# An antibody Fv against 2-hydroxy-3-oxopropionate reductase

The target is 2-hydroxy-3-oxopropionate reductase from Enterobacteriaceae, and the sequence used may be one domain of it. The site comprises hydrophobic strand residues and neighbouring helices and loops.

Target sequence: MKLGFIGLGIMGTPMAINLARAGHQLHVTTIGPVADELLSLGAVSVETARQVTEAADIIFIMVPDTPQVEEVSVG

Starting design: VH: QITLKESGPTLVKPTQTLTLTCTFSGFSLDNDFDIDSWIRQPPGKALEWLALIIGDTYKSNNPSLKSRLTVTKDTSKNQVVLTMTNMDPVDTATYYCARMGERLGLAYWGQGTLVTVSS VL: DIQMTQSPSSLSTSVGDRVTITCRASQGIVKNLAWYQQKPGKAPKLLIYEASSLQSGVASRFSGSGSGTDFTFTISSLQPEDVATYFCQQELTSLFTFGQGTKLEIK

The two are predicted to dock like this:
Amino acid sequence: MKLGFIGLGIMGTPMAINLARAGHQLHVTTIGPVADELLSLGAVSVETARQVTEAADIIFIMVPDTPQVEEVSVG
Amino acid sequence: QITLKESGPTLVKPTQTLTLTCTFSGFSLDNDFDIDSWIRQPPGKALEWLALIIGDTYKSNNPSLKSRLTVTKDTSKNQVVLTMTNMDPVDTATYYCARMGERLGLAYWGQGTLVTVSS
Amino acid sequence: DIQMTQSPSSLSTSVGDRVTITCRASQGIVKNLAWYQQKPGKAPKLLIYEASSLQSGVASRFSGSGSGTDFTFTISSLQPEDVATYFCQQELTSLFTFGQGTKLEIK
Repeated sequence: MKLGFIGLGIMGTPMAINLARAGHQLHVTTIGPVADELLSLGAVSVETARQVTEAADIIFIMVPDTPQVEEVSVG
Repeated sequence: QITLKESGPTLVKPTQTLTLTCTFSGFSLDNDFDIDSWIRQPPGKALEWLALIIGDTYKSNNPSLKSRLTVTKDTSKNQVVLTMTNMDPVDTATYYCARMGERLGLAYWGQGTLVTVSS
Repeated sequence: DIQMTQSPSSLSTSVGDRVTITCRASQGIVKNLAWYQQKPGKAPKLLIYEASSLQSGVASRFSGSGSGTDFTFTISSLQPEDVATYFCQQELTSLFTFGQGTKLEIK
């Protein structure tokens, strides 16, 4: 199943790792670094919430971050 | 001042399609991470989640209502729109729009609009 | 999808009493649970987000606790203006669900 994470943090990272170990394809966006184990399990780190929502069937909402990505993604 | 207001018909006949509009004031609707939701409440009954939209493209609907629901966002009008097909008297309810706050939780709600489905 | 079950369905108690309402999720939702207060004829009002965080402007007698599947909402000392229906809601996933509500009355 294609799963999206908007945010990770202390609570979201263990959940994401468990879902990736179960064989789900993950796309994640977060301000901080993405855990190495999560990336090694095939999770895709993306820069914007749109990139997450375009790639996923179900979205996990861990840390809604309303201002974080505008510097990079749009002109 | 940040407000949400539902608008649309208050009386709908069975089988007709309901279209409700949520108009935002004091908010920008062009962010791709805003979460906006529709919720309804039959008189004297529990809240029922209907649908949400994240940004302007990702949509999620209550599976118990099958494909009766469509949600869209029009950023040029600061509006989120719910369409619900094949209305029935059991769909009589107060309909609310709401927006998730900067952290979790639906922090902003419209006042609600009562939609009565009757011949 | 994730079902939310509130207990009790209704509650009648006295001013000054401690009120406890519980909410159980059919599967783990971490701390992605909100509590709302709804007075007759009004829209719901967010009281608690992230299971235990107090929304700005909400009285300190309201609190929430729990994680995973079992959550508790508490009013430390019931006031007359707290007569309302209370709902929990999960928002772990993009398929939101509400509890059935708890109607709170004063004896």

Nothing here is measured in a lab: structures and outcomes alike are computed. Binder residues carry H: or L: for the heavy or light chain, and target residues have no prefix. Numbering runs sequentially along each chain, without an antibody scheme. Each design alters the running best, initially the starting design, and its substitutions are kept only if the prediction improves.

## The target strand and its flanks

Design 1 combines H:T57V, H:Y58R and H:L104F. H:Tyr58 rests on Thr53 and Ile59 and hydrogen-bonds to the Asp57 backbone. H:Thr57 grazes Arg50 and Thr53, and H:Leu104 grazes Ile61. Which is predicted to bind more tightly, this variant or the running best?

Result: The running best, by far. The variant has no reliable pose. Replacing an aromatic ring with a flexible, charged chain beside Ile59 may be costly, but the substitutions cannot be separated.

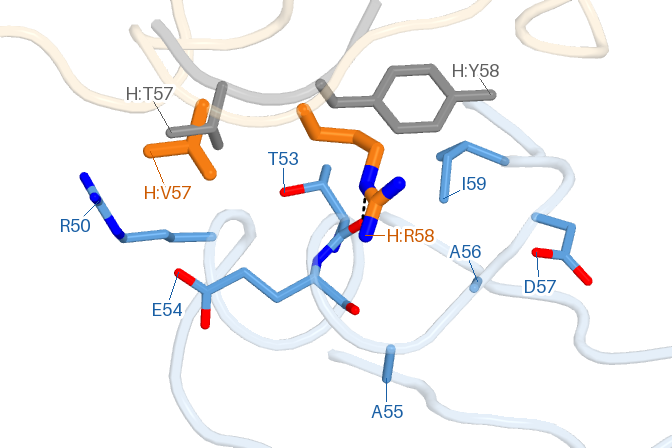
H:Y58R and H:T57V near target Thr53, Asp57 and Ile59, with old side chains gray, new ones orange and target residues blue. Throughout, dashed lines are the polar contacts of just the one model drawn; the discussion ignores those that don't recur across predictions.

Design 2 makes H:D56S and L:L92Y. H:Asp56 forms a salt bridge with Arg50, while L:Leu92 lies against Met15 and Phe60 and shares a backbone hydrogen bond with Ile61. Would these substitutions weaken predicted binding?

Result: Yes, greatly, and the binder's placement becomes uncertain. Serine cannot keep the salt bridge, and tyrosine may crowd the leucine's hydrophobic site. Either could account for the loss.

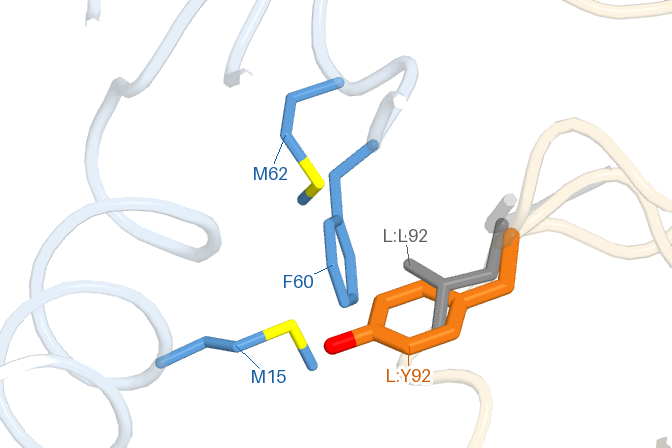
L:L92Y overlaid on the earlier pose, beside target Met15, Phe60 and Met62.

Design 3 carries H:I35T, H:E102D and H:R103Y. H:Ile35 touches Ile61, whereas H:Glu102 and H:Arg103 have no lasting target contact. What is the net effect on predicted binding?

Result: A loss, with no dependable pose. Small, polar threonine plausibly covers Ile61 less well, although the CDR-H3 substitutions could also alter their loop.

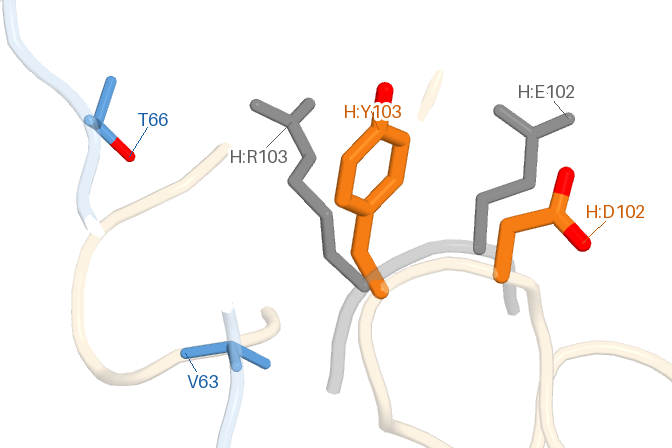
H:R103Y and H:E102D with target Val63 and Thr66.

Design 4 pairs H:Y58T with L:S94R. H:Tyr58 contacts Thr53, Asp57 and Ile59. L:Ser94 nestles against Ile59 and hydrogen-bonds to its backbone through both main chain and side chain. Is the variant or the running best expected to bind more tightly?

Result: The running best, by a wide margin. The variant's contacts cannot be assigned. Threonine lacks the ring's reach, and arginine probably fits poorly where serine sits close against the strand.

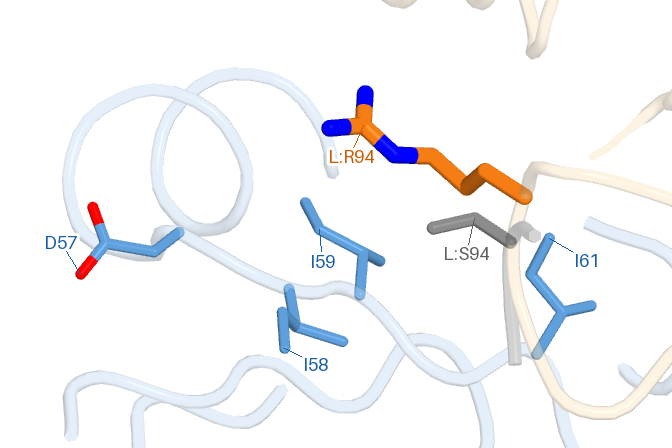
L:S94R with target Asp57, Ile58, Ile59 and Ile61.

Design 5 introduces H:D32N and L:V30M. H:Asp32 leans on Arg50 and hydrogen-bonds to its backbone, and L:Val30 meets Met11 and Met15. Would this be a poorer binder in the prediction?

Result: Yes, a poorer one, without a trustworthy pose. Removing a negative charge near Arg50 or lengthening the side chain beside the methionines might be responsible.

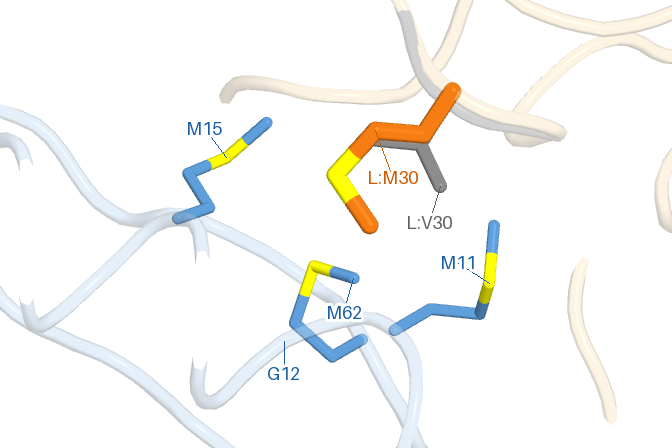
L:V30M overlaid on the earlier pose, near target Met11, Met15 and Met62.

Design 6 makes H:L104V and L:L92W. H:Leu104 only brushes Ile61, while L:Leu92 engages Met15, Phe60 and the Ile61 backbone. How does computed binding change overall?

Result: It falls sharply, and no clear pose emerges. As in design 2, a large aromatic replaces L:Leu92, suggesting limited room there, though neither design isolates that substitution.

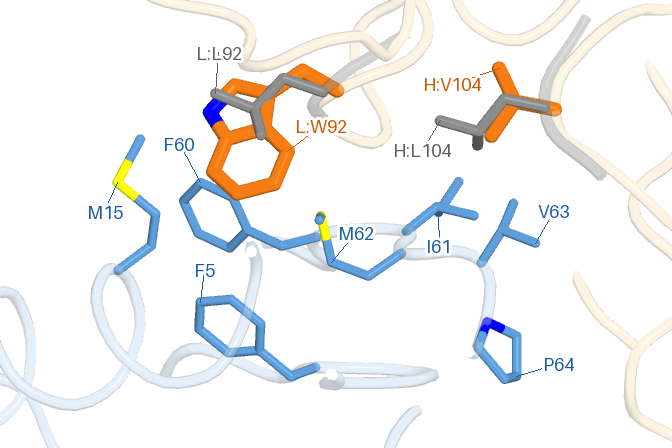
L:L92W and H:L104V with target Met15, Phe60, Ile61 and Val63.

## The helix around Arg50

Design 7 combines H:D32E and H:F33L. H:Asp32 touches Arg50 and bonds to its backbone, and H:Phe33 rests on Ala49. Which has the tighter predicted binding, the variant or the running best?

Result: Neither; they look about equivalent, so the starting design stays. H:Glu32 forms a salt bridge with Arg50, H:Leu33 keeps the Ala49 contact, and L:Glu50 now meets Val63. The salt bridge may simply offset the lost hydrogen bond, and the ring at H:33 appears dispensable.

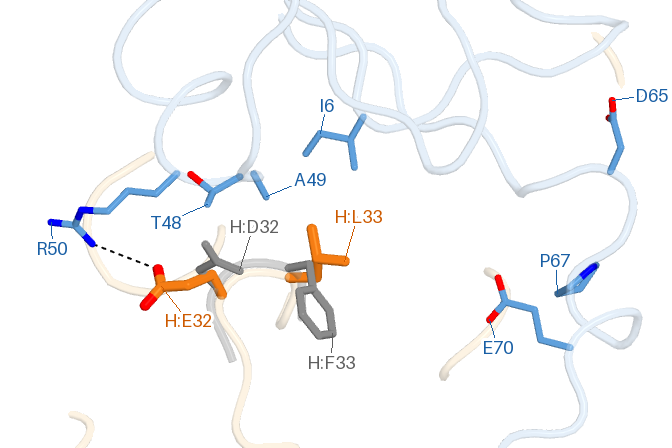
H:F33L and H:D32E with target Ile6, Ala49 and Arg50.

Design 8 carries H:G55L, H:Y58F and H:L104G. H:Gly55 has no consistent contact, H:Tyr58 covers Thr53 and Ile59 while bonding to the Asp57 backbone, and H:Leu104 grazes Ile61. Would predicted binding suffer?

Result: No, it improves, and all three substitutions enter the running best. H:Leu55 lies against Arg50, H:Phe58 loses the hydrogen bond but spans Thr53, Asp57, Ile58 and Ile59, and H:Gly104 brushes Val63. Elsewhere, H:Thr57 gains a hydrogen bond to Thr53 and L:Leu92 reaches Met62, while L:Thr93 leaves Ile58. Broader nonpolar packing by CDR-H2, perhaps including the hydrocarbon stem of Arg50, is a likely reason, but no single substitution can take the credit.

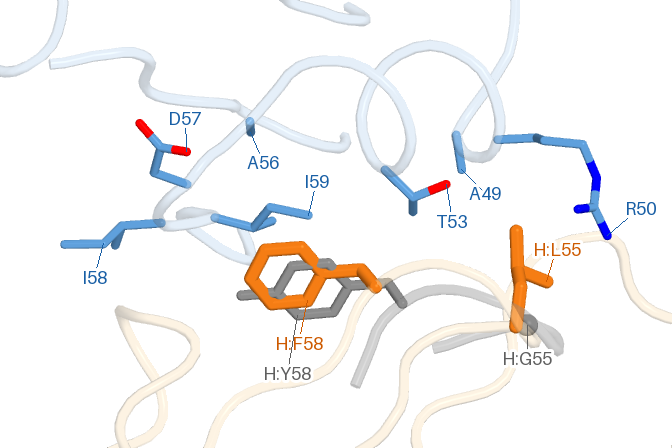
H:Y58F and H:G55L with target Arg50, Thr53, Asp57, Ile58 and Ile59.

## The surface from Ala49 to Ile61

Design 9 pairs H:I35V with L:S94I. H:Ile35 contacts Ile61, and L:Ser94 hydrogen-bonds to the Ile59 backbone. What is the expected net effect on binding?

Result: A large loss, with the pose unresolved. Isoleucine has no hydroxyl to bond with the strand and adds branched bulk, while the shorter valine may loosen contact with Ile61.

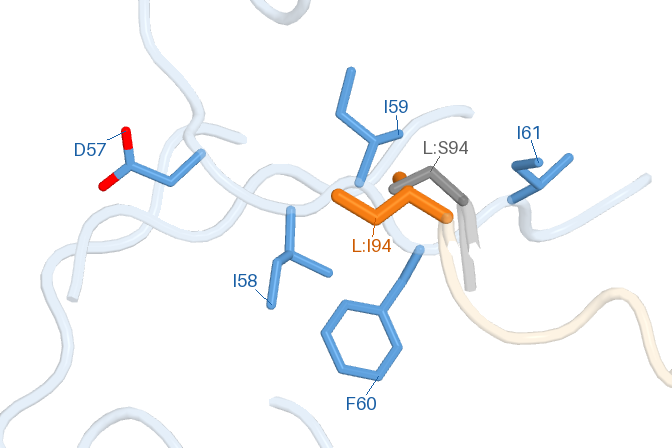
L:S94I overlaid on the earlier pose, along target Asp57 to Ile61.

Design 10 makes H:I35A, H:L55Y and L:L92F. H:Ile35 touches Ile61, H:Leu55 touches Arg50, and L:Leu92 sits among Met15, Phe60 and Met62. Does the prediction favor this variant or the running best?

Result: The running best, strongly. H:Tyr55 spreads over Ala49, Arg50 and Thr53, H:Thr57 reaches Glu54, and L:Phe92 retains the leucine's contacts, including the backbone bond to Ile61. However, H:Ala35 loses Ile61 and H:Ile54 loses Ile59. A gap beside Ile61 could outweigh the added helix contacts, though phenylalanine may also strain the fit at L:92.

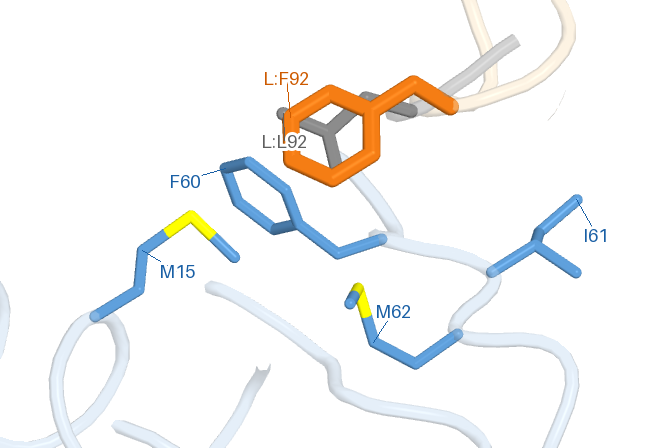
L:L92F with target Met15, Phe60, Ile61 and Met62.

Design 11 introduces H:F33W and H:F58T. H:Phe33 now contacts Ile6 and Ala49, and H:Phe58 covers Thr53 and Asp57 through Ile59. Would the variant be expected to bind more weakly?

Result: Yes, much more weakly, and it cannot be placed reliably. Threonine at H:58 again accompanies a large loss, consistent with a need for the ring, though tryptophan's bulk may contribute.

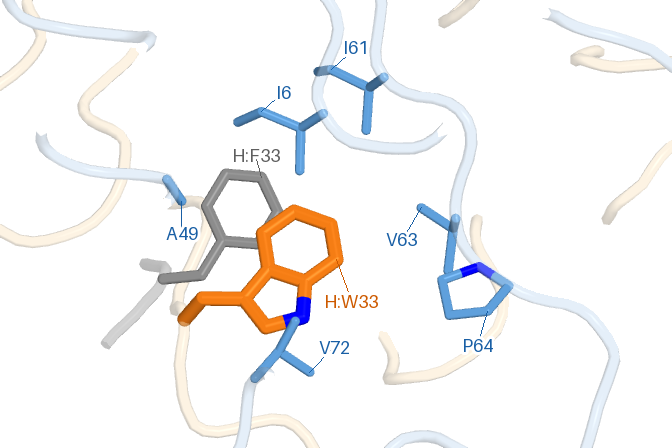
H:F33W with target Ile6, Ala49 and Ile61.

Design 12 combines H:I54Q, L:E91I and L:S94I. H:Ile54 rests on Thr53 and Ile59, L:Glu91 skims Ile61, and L:Ser94 bonds to the Ile59 backbone. What happens to predicted binding on balance?

Result: It drops steeply, leaving no credible pose. The serine hydroxyl is lost as in design 9, and glutamine puts a polar amide on a largely nonpolar patch. Both are plausible causes.

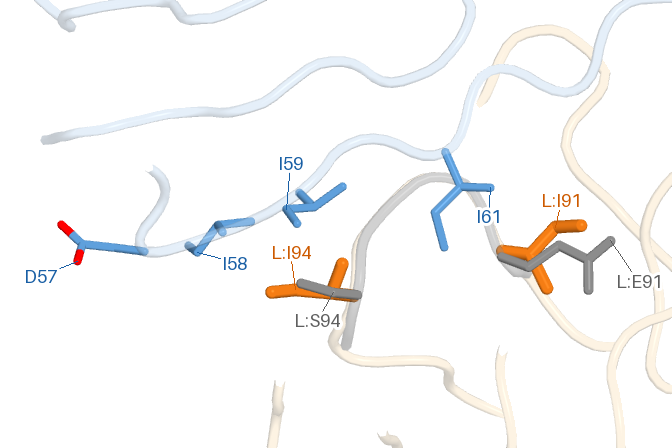
L:S94I and L:E91I overlaid on the earlier pose, near target Ile59 and Ile61.

Design 13 carries H:F33D and H:L55F. H:Phe33 meets Ile6 and Ala49, and H:Leu55 lies against Arg50. Which is modelled as the tighter binder, the variant or the running best?

Result: They are about level, and the running best stays. H:Asp33 only grazes Ala49, while H:Phe55 covers Ala49, Arg50 and Thr53, possibly compensating. H:Thr57 gains Glu54 and H:Ile54 loses Ile59. These CDR-H2 shifts mirror design 10, suggesting that its loss owes more to H:I35A or L:L92F.

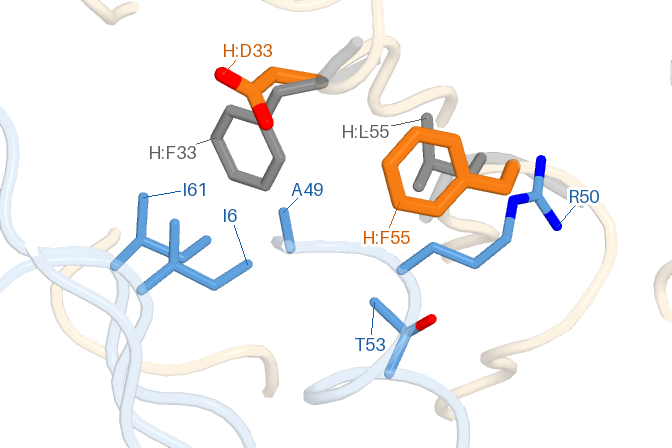
H:L55F and H:F33D with target Ile6, Ala49, Arg50 and Thr53.

## The strand and adjoining loops

Design 14 makes H:F58V, L:E50F and L:T93W. H:Phe58 spans Thr53 and Asp57 through Ile59, L:Glu50 sits near the similarly charged Asp65, and L:Thr93 touches Phe60. Would computed binding be poorer?

Result: Yes, far poorer. H:Val58 holds no steady contact. L:Phe50 removes the charge opposition but merely brushes Met11 and Asp65, and L:Trp93 contacts Ile58 and Phe60. These light-chain changes apparently cannot replace the packing lost at H:58.

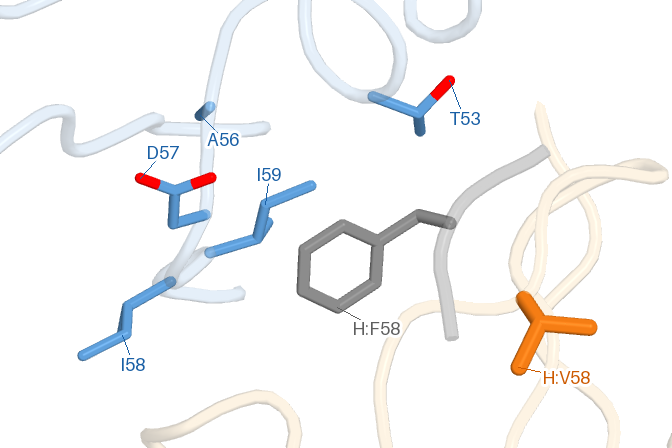
H:F58V with target Thr53, Asp57, Ile58 and Ile59.

Design 15 pairs H:F33L with L:S94F. H:Phe33 contacts Ile6 and Ala49, while L:Ser94 touches Ile59 and bonds to its backbone. What is the net predicted effect?

Result: A large loss in binding, with no well-defined pose. Since H:F33L is tolerated in design 7, suspicion falls on L:S94F, which swaps a small hydrogen-bonding group for a bulky ring.

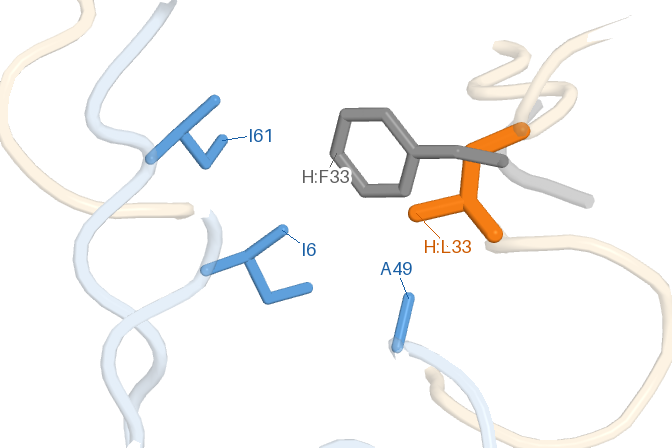
H:F33L overlaid on the earlier pose, near target Ile6, Ala49 and Ile61.

Design 16 combines H:F33L and H:I35F. H:Phe33 rests on Ile6 and Ala49, and H:Ile35 on Ile61. Is the variant or the running best predicted to bind more tightly?

Result: The variant, which becomes the running best with both substitutions. H:Leu33 keeps Ala49 but not Ile6, and H:Phe35 lies against Ile61. H:Leu55 gains Val74 and H:Thr57 gains Glu54, while L:Leu92 loses Met62. The larger side chain may fill the space beside Ile61 better, which fits the losses in designs with threonine, valine or alanine there. The smaller H:Leu33 might make room for it, so the gain belongs to the pair.

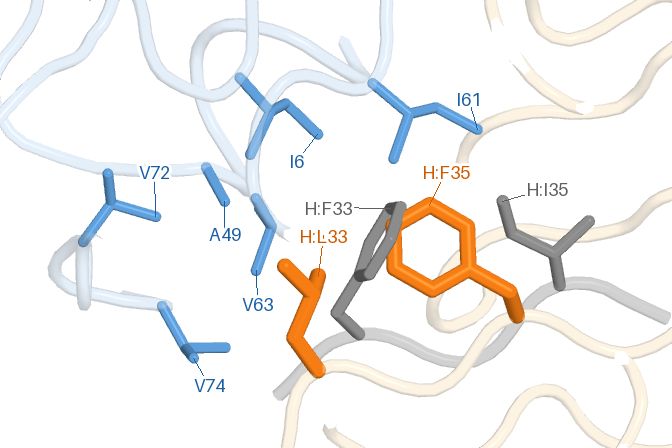
H:F33L and H:I35F with target Ile6, Ala49, Ile61 and Val74.

Design 17 introduces H:N31Y, H:F58R and L:S53F. H:Asn31 skims Val74, L:Ser53 skims Thr66, and H:Phe58 covers Thr53 and Asp57 through Ile59. Would these substitutions reduce predicted binding?

Result: Yes, greatly. H:Arg58 loses Ile58 but keeps the other contacts and hydrogen-bonds to the Ala56 and Asp57 backbones. L:Phe53 meets Asp65 and Thr66, and H:Leu33 reaches Val74, while H:Tyr31 has no stable contact and H:Thr57 leaves Glu54. Contacts alone do not explain so large a loss; partly burying arginine's charge beside Ile59 may be costly.

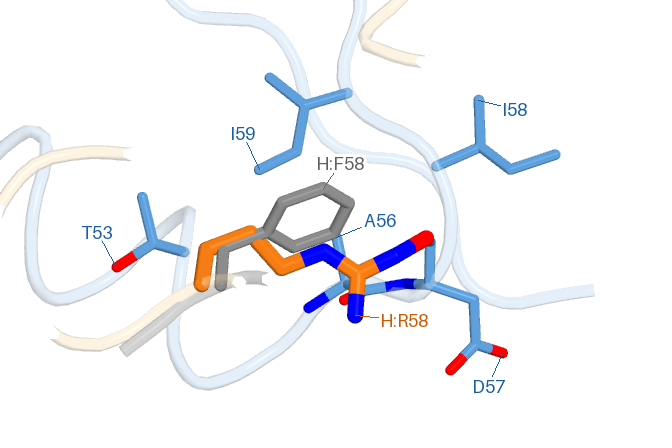
H:F58R with target Thr53 and Ala56 to Ile59.

Design 18 carries H:I54L, H:R103K and L:L95N. H:Ile54 sits on Thr53 and Ile59, H:Arg103 brushes Pro64, Asp65 and Thr66, and L:Leu95 grazes Ile58. What is the overall effect on modelled binding?

Result: A large loss. H:Leu54 keeps only Thr53, H:Lys103 has no persistent contact, and L:Asn95 still grazes Ile58. Isoleucine's branching may suit H:54 better, but design 13 loses the same Ile59 contact at no net cost, so the cause remains unclear.

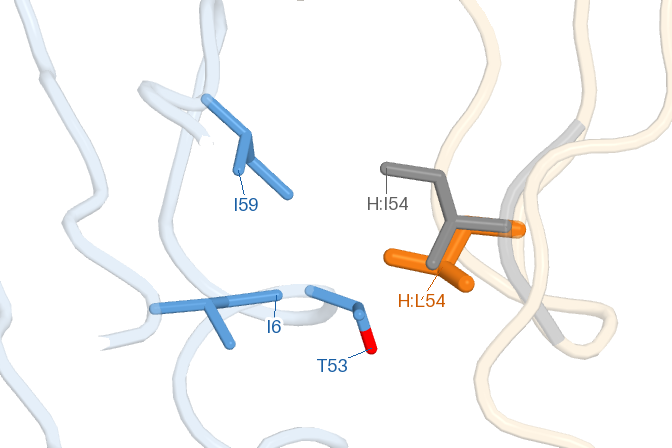
H:I54L with target Ile6, Thr53 and Ile59.

## The whole interface

Design 16 is the overall best, carrying H:F33L, H:I35F, H:G55L, H:Y58F and H:L104G. It is predicted to bind far better than the starting design, with moderate confidence in the modelled interface.

Final design: VH: QITLKESGPTLVKPTQTLTLTCTFSGFSLDNDLDFDSWIRQPPGKALEWLALIILDTFKSNNPSLKSRLTVTKDTSKNQVVLTMTNMDPVDTATYYCARMGERGGLAYWGQGTLVTVSS VL: DIQMTQSPSSLSTSVGDRVTITCRASQGIVKNLAWYQQKPGKAPKLLIYEASSLQSGVASRFSGSGSGTDFTFTISSLQPEDVATYFCQQELTSLFTFGQGTKLEIK

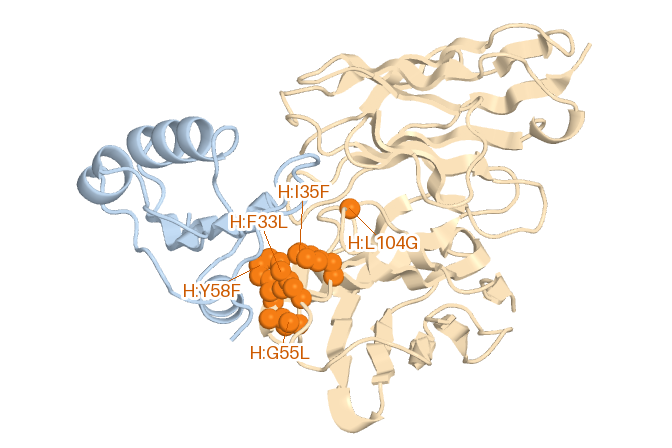
The final complex, with the target pale blue, the binder pale orange and side chains that differ from the start as orange spheres.

The predictions favor a binder that hydrogen-bonds to the target strand and covers its hydrophobic side chains. L:Ser94 bonds to the Ile59 backbone, and L:Asn32 and L:Leu92 bond to that of Ile61. Small, hydroxyl-bearing serine is preferred at L:94, and aliphatic leucine at L:92, against Met15 and Phe60. The rings of H:Phe35 and L:Phe96 cover Ile61, while H:Ile54 and H:Phe58 bridge Thr53 and Ile59.

On the helix, the favored arrangement has a sizeable hydrophobic residue at H:55 and the acidic H:Asp56 beside Arg50, with H:Thr57 bonding to Thr53. H:33 appears more permissive.

The predictions argue against bulky residues at L:94, aromatics at L:92, smaller side chains at H:35 and loss of the ring at H:58, although each pattern comes from combined substitutions. In these designs, extra contacts at the rim do not make up for disturbing those central positions.